# Designing a minibinder against a Kutzneria Lrp family regulator

The target is a DNA-binding Lrp family transcriptional regulator from Kutzneria.

Target sequence: MADSVRLDPVDLAILRELQNDARISNKELAAVVGIAPSTCLDRVARLRSAGVIVGTVLRVDATALGRPLQALLFIRVQPHRGVLEPFVKHALAQPETRAVFHLTGPDDFMVHVAATSAADLQRLVLDEFTARPEVALVHTTLIFQQWDGGPLLPPTTSG

Starting binder: SRELREAVEKTVVQLGQTFNRLHNAFIEAVRRGDTSEKELKRMERDADEKLEQYLELHAYYDEHLKPNQ

This is the structural model for those sequences.
Amino acid sequence: MADSVRLDPVDLAILRELQNDARISNKELAAVVGIAPSTCLDRVARLRSAGVIVGTVLRVDATALGRPLQALLFIRVQPHRGVLEPFVKHALAQPETRAVFHLTGPDDFMVHVAATSAADLQRLVLDEFTARPEVALVHTTLIFQQWDGGPLLPPTTSG
Amino acid sequence: SRELREAVEKTVVQLGQTFNRLHNAFIEAVRRGDTSEKELKRMERDADEKLEQYLELHAYYDEHLKPNQ
Repeated sequence: MADSVRLDPVDLAILRELQNDARISNKELAAVVGIAPSTCLDRVARLRSAGVIVGTVLRVDATALGRPLQALLFIRVQPHRGVLEPFVKHALAQPETRAVFHLTGPDDFMVHVAATSAADLQRLVLDEFTARPEVALVHTTLIFQQWDGGPLLPPTTSG
Repeated sequence: SRELREAVEKTVVQLGQTFNRLHNAFIEAVRRGDTSEKELKRMERDADEKLEQYLELHAYYDEHLKPNQ
């Protein structure tokens, strides 16, 4: 699949702009990139159909939504068959969960959570993770600050 | 001031580190099952109090000290 997608400088400019403002109109995007609106529309459609653009989502402020307490849960599960899918499904079912990562390090999973309070975080960790028979260990680490990276683009071919 | 911001940052980090230790010790005590109910409640309370201190100072930092968004 990677070999079927070739990205030229116009495609890169489109991707950069859309990652900064996904709500930009096609007319405005075309103007910023310096191409005709019909060309821009076709390029964006091709990027979507090729799977380069997978979707758009709103980012929200967790504190503004009453979830000021963000943490990473590092979880080790006991190794036996049939454990991973039910664990991931359970983790994603929790309203506090922002993301789940299956790791190749000493811990098996990292779950990014946003909780409402100390009591909520303790309940979540104890009742929804530590209490599960497949969970051997849970380590909680608070997130003080986070920063988003800029637009993700392919590496340059010369430099 | 930069000096105040950096001092508060260090304190928020230290409160978070203390919470991490207290909370993870409490979770381990629950998992091991060999800690009295009275001691578990104390451990839970100590972790909760530290977390409240962390949240309060973090909110102050975000409101008054955090640099440009």

None of these binders was made or assayed, so every structure and binding effect here is a prediction.

Step 1. N24Q/F26M, in the binder's first helix, is predicted to destabilize the complex. The longer Gln24 hydrogen-bonds to the backbone of target Val138 instead of Thr140, while Met26 keeps target Leu126 but loses Gln122. Binder Arg31 reaches target Ala136, but binder Asn20 loses its backbone bond and Ile27 loses packing. Either substitution could be responsible, and the starting design remains the baseline.

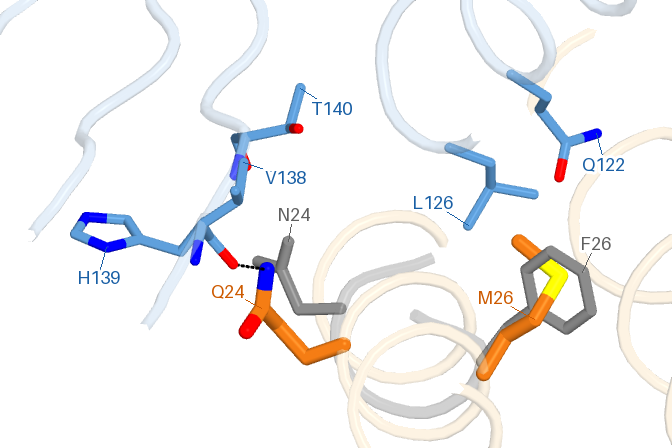
N24Q/F26M near target Gln122, Leu126 and Val138 to Thr140, with old side chains gray, new ones orange and target residues blue. Each close-up shows one of several predicted models, with close polar atoms joined by dashes; some don't hold up in repeat predictions, and the text doesn't count them.

Step 2. V12Y/H58Y gives a large predicted loss. Binder Val12, in the first helix, and His58, in the second, both lie against target Phe144 in the baseline. Tyrosines may crowd this loop residue, but the variant has no reliable modelled placement to confirm that. It is discarded.

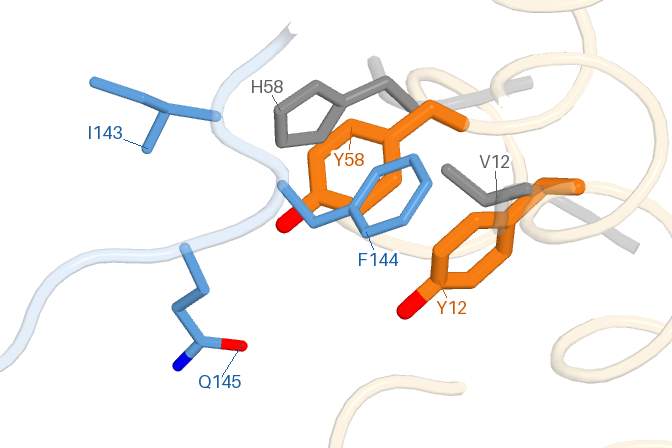
V12Y/H58Y beside target Ile143, Phe144 and Gln145.

Step 3. With E44S, in the second helix, predicted affinity increases. Glu44 only grazes target Gln122, whereas Ser44 hydrogen-bonds to it. Binder His23 and Asp48 give up their bonds to Gln122, and Asp48 settles against target Ala118. A short, uncharged hydroxyl may suit this amide better than a long acidic side chain. This design becomes the baseline.

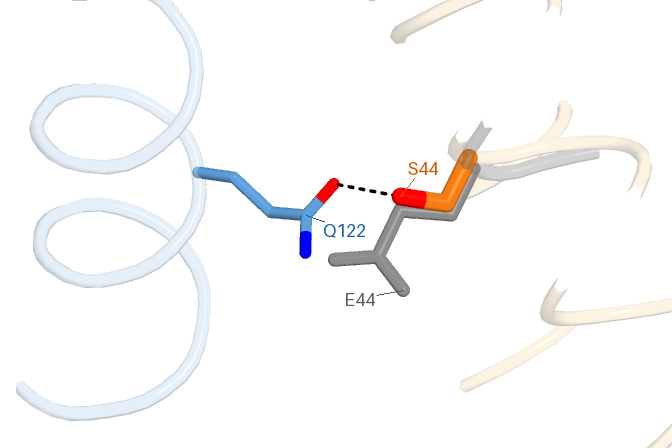
E44S next to target Gln122.

Step 4. Computed binding goes down with D48L/Y54M, both in the second helix. Leu48 adds packing against target Gln122, as does binder His23. Met54 still touches target Leu142 but loses tyrosine's hydrogen bond to the Ile143 backbone. The cost could lie in the missing aromatic ring or in leucine beside a polar amide. Neither substitution is kept.

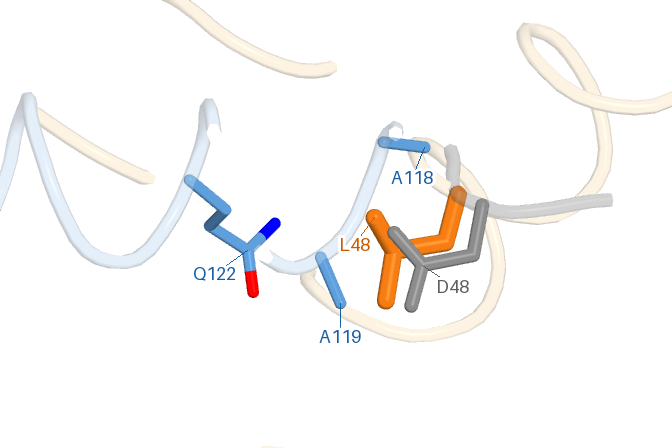
D48L with target Ala118, Ala119 and Gln122.

Step 5. V12F/N20G is predicted to destabilize the complex severely. Despite its size, Phe12 hardly reaches target Phe144, and binder Tyr61 loses that contact. Gly20, in the first helix, gives up asparagine's packing on target Thr141 and its bond to the Leu142 backbone. Glycine also tends to weaken helices, so both substitutions are suspect. The baseline stays.

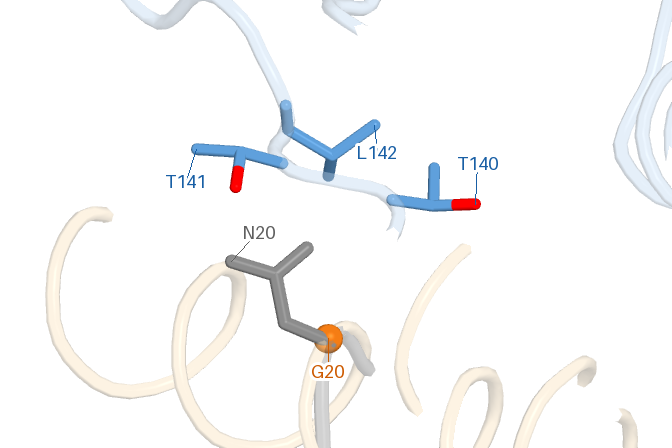
N20G facing target Thr140, Thr141 and Leu142.

Step 6. H58K leaves computed binding about the same. Binder Lys58 loses histidine's hydrogen bond to the backbone of target Phe144 but still rests on that residue, plausibly through its long carbon chain. The bond appears dispensable. The baseline retains His58.

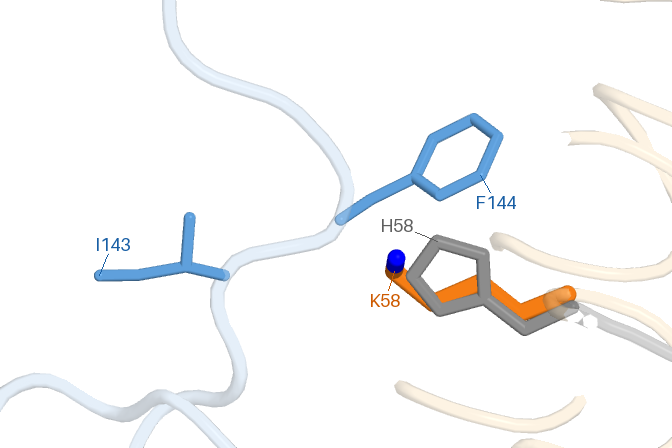
H58K beside target Ile143 and Phe144.

Step 7. Predicted affinity decreases with H23N. In the first helix, His23 packs against target Val125 and Thr140 and hydrogen-bonds to the latter. The smaller Asn23 trades all this for a bond to target Gln122, and binder Asp48 and Leu51 lose contacts too. Filling the space between the target's helix and strand seems to matter more than polar bonding. The substitution is dropped.

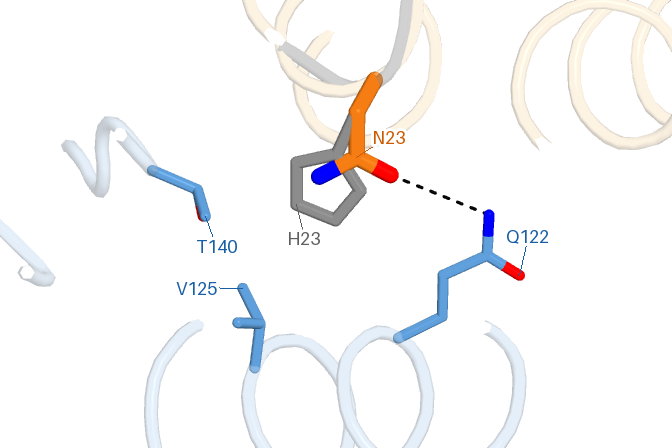
H23N among target Gln122, Val125 and Thr140.

Step 8. H23F/H58K brings a predicted gain. Binder Phe23 cannot hydrogen-bond to target Thr140, but it keeps histidine's packing and extends it to Leu121 and Gln122. Lys58 again rests on target Phe144. Because H58K alone was neutral on the same baseline, the gain probably comes from the larger nonpolar ring filling a largely hydrophobic hollow. Both substitutions enter the baseline.

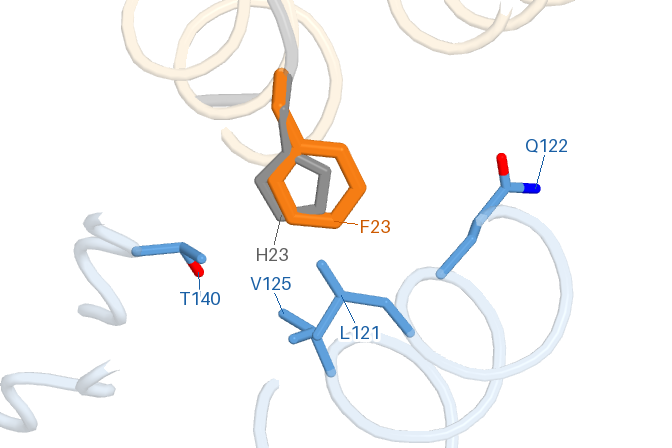
H23F among target Leu121, Gln122, Val125 and Thr140.

Step 9. V12I/Y54F has little effect on predicted affinity. Binder Ile12 meets target Phe144 as valine does. Phe54, lacking a hydroxyl, loses the bond to the target's Ile143 backbone but keeps Leu142 and adds Phe144. These conservative changes appear tolerated, though neither is adopted here.

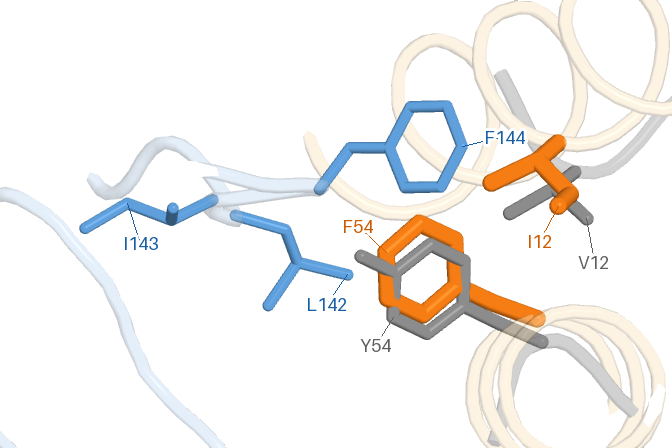
V12I/Y54F near target Leu142, Ile143 and Phe144.

Step 10. With Y54F alone, computed binding holds steady. The ring again exchanges the bond to target Ile143 for packing on Phe144, so the hydroxyl seems optional. Comparison with step 9 suggests that V12I is also roughly neutral. Tyr54 stays in the baseline.

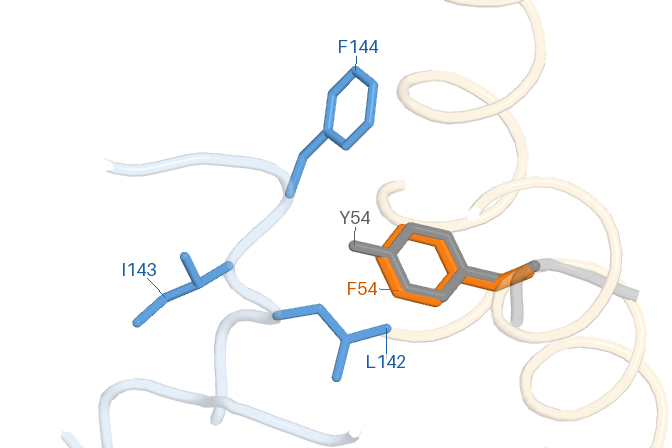
Y54F against target Leu142, Ile143 and Phe144.

Step 11. A large predicted loss follows F19I/N24Y. In the first helix, Ile19 keeps target Leu142 but no longer reaches Leu121. Tyr24 touches target His139 without asparagine's hydrogen bonds to that residue and the Thr140 backbone. Binder Phe23 and Phe26 also lose packing, suggesting a disturbed core that minor new contacts elsewhere cannot offset. The pair is set aside.

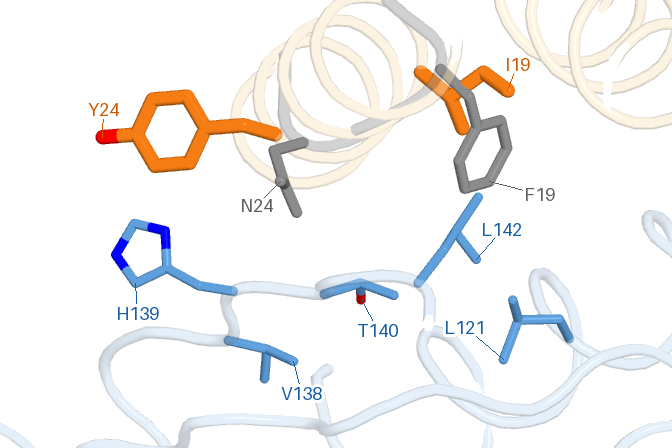
F19I/N24Y with target Leu121, Val138 to Thr140 and Leu142.

Step 12. Computed binding goes down sharply with N20K/S44N. Binder Asn44 preserves serine's bond to target Gln122. Lys20 bonds to target Thr141 but loses the Leu142 backbone, while binder Phe23 loses target Leu121 and Asn24 its bond to His139. As in step 5, removing Asn20 accompanies a large loss, although Asn44 may share the blame. The baseline is unchanged.

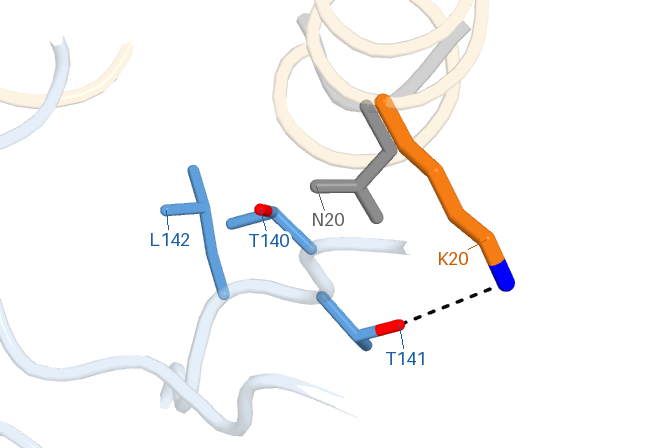
N20K facing target Thr140, Thr141 and Leu142.

Step 13. F23Y/F26M is predicted to destabilize the complex greatly. Binder Tyr23 hydrogen-bonds to the target backbone at Leu121 and Gln122 but stops packing on Leu121. Met26 loses target Leu126 and only brushes Gln122. A hydroxyl may fit poorly in the hollow, or the ring at 26 may be needed, since F26M also figured in step 1. Both phenylalanines stay.

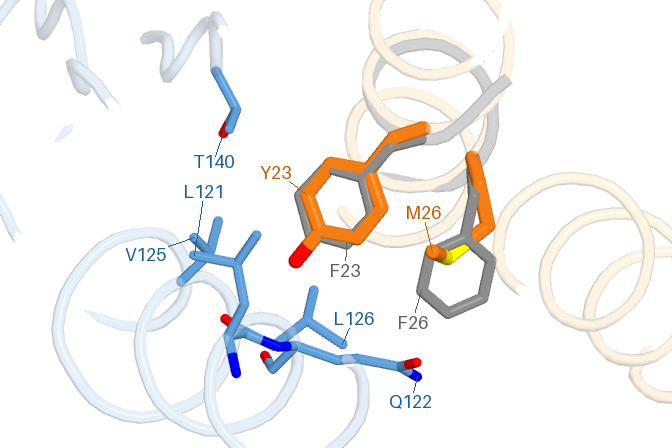
F23Y/F26M near target Leu121, Gln122, Val125, Leu126 and Thr140.

Step 14. V12I/L51A is predicted to stabilize the complex. Ile12 maintains contact with target Phe144. In the second helix, Leu51 packs on target Leu69, Ala118 and Leu142, whereas Ala51 merely skims Ala118. Binder Tyr54 and Leu55 now reach Leu69, and Leu55 also meets Pro68, though Asn24 loses its bond to target His139. The smaller residue may let the helix seat better. V12I looked neutral earlier, which points toward L51A, but that substitution is never tried alone. Both join the baseline.

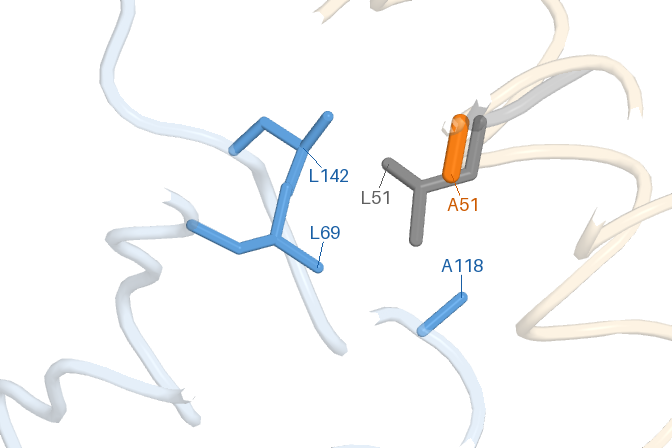
L51A with target Leu69, Ala118 and Leu142.

Step 15. Predicted affinity is essentially unchanged by E6L. Near the start of the binder's first helix, neither glutamate nor leucine touches the target consistently, so the added hydrophobic surface has no partner. Binder Asn24 regains its bond to target His139 without evident benefit. Glu6 is retained.

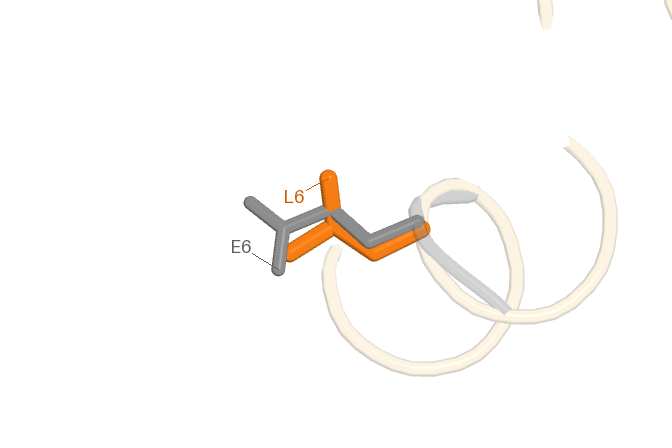
E6L, with no target residue near enough to draw.

Step 16. R31K/Y54F yields neither a clear predicted gain nor a loss. At the end of the first helix, Lys31 keeps arginine's packing on target Thr130 and adds a bond to the Ala136 backbone. Phe54 gives up target Leu69 and the Ile143 bond while gaining Phe144. The Asn24 bond to target His139 reappears. These exchanges seem to matter little, and the baseline stands.

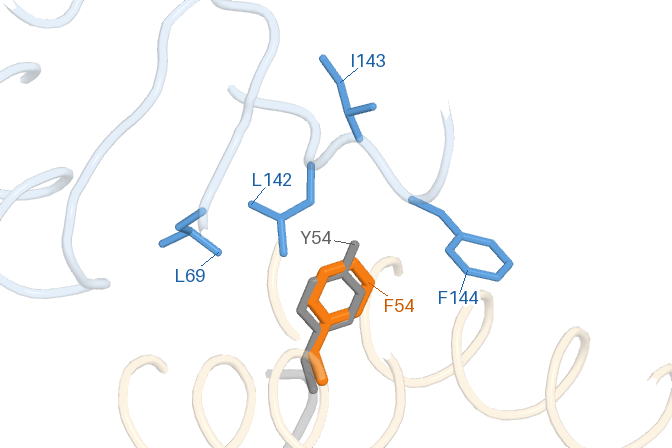
Y54F among target Leu69, Leu142, Ile143 and Phe144.

Step 17. Computed binding stays level with R31K/E52A. Binder Lys31 still packs on target Thr130 but now bonds to the Val135 backbone, a switch that suggests a mobile side chain. Position 52, in the second helix, has no lasting target contact before or after. Asn24 again bonds to target His139. Neither substitution is carried forward.

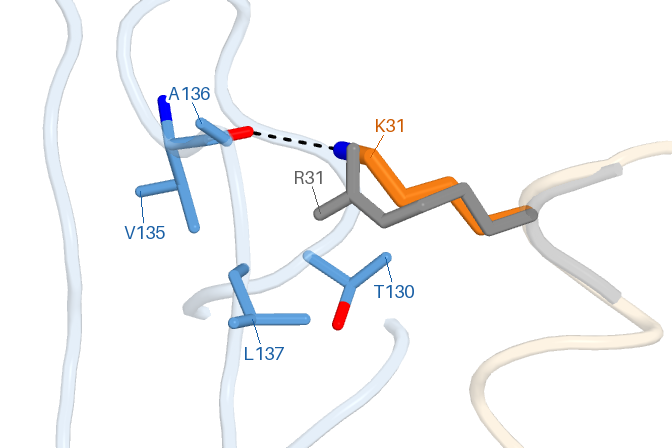
R31K near target Thr130 and Val135 to Leu137.

Step 18. Predicted affinity decreases steeply with N24I/R31N. Binder Ile24 touches target His139, but its nonpolar side chain cannot replace asparagine's bond to the Thr140 backbone. The shorter Asn31 scarcely reaches target Thr130. Every replacement of Asn24 tried loses that backbone bond and accompanies a predicted loss, though always with a second substitution. The pair is discarded.

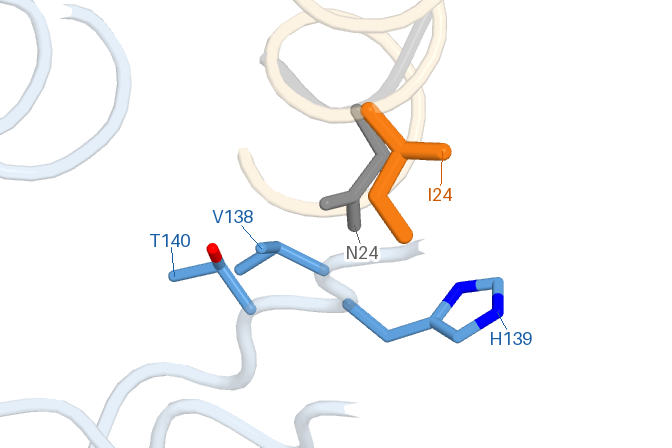
N24I facing target Val138, His139 and Thr140.

The best design overall is the baseline from step 14, carrying V12I/H23F/E44S/L51A/H58K. It shows a large predicted gain over the start, with a confidently modelled interface.

Final binder: SRELREAVEKTIVQLGQTFNRLFNAFIEAVRRGDTSEKELKRMSRDADEKAEQYLELKAYYDEHLKPNQ

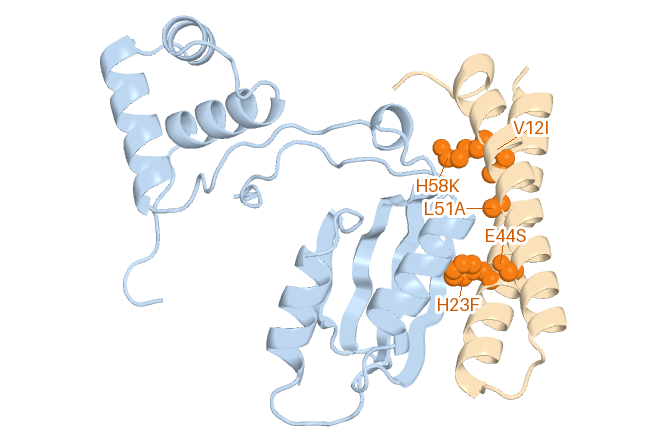
The final complex, with the target pale blue, the binder pale orange and side chains that differ from the start as orange spheres.

The predictions favor a hydrophobic core on the binder's first helix. Phe23 fills the hollow around target Leu121, Val125 and Thr140, where histidine and especially asparagine do less well. Phe19 covers target Leu121 and Leu142, while Phe26, Ile27 and Val30 cover Leu126. Beside this core, the models favor the short amides of Asn20 and Asn24, which hydrogen-bond to the target strand's backbone at Leu142 and Thr140. At position 31, a long arginine or lysine reaches target Thr130.

On the second helix, the predictions favor a small polar Ser44 facing target Gln122 and, less certainly, a small Ala51 that leaves room for Tyr54 and Leu55 at target Leu69. Position 54 accepts tyrosine or phenylalanine against target Leu142. Target Phe144 is enclosed by binder Glu9, Val13, Tyr61, valine or isoleucine at 12, and histidine or lysine at 58.

The predictions argue against shrinking position 23. On the weaker evidence of paired substitutions, they also disfavor replacing Asn20 or Asn24, removing the rings at 19, 26 or 54, and placing tyrosine at 23 or an aromatic residue at 12. Extra hydrogen bonds alone do not reliably raise computed binding on this surface, where fit appears to matter more.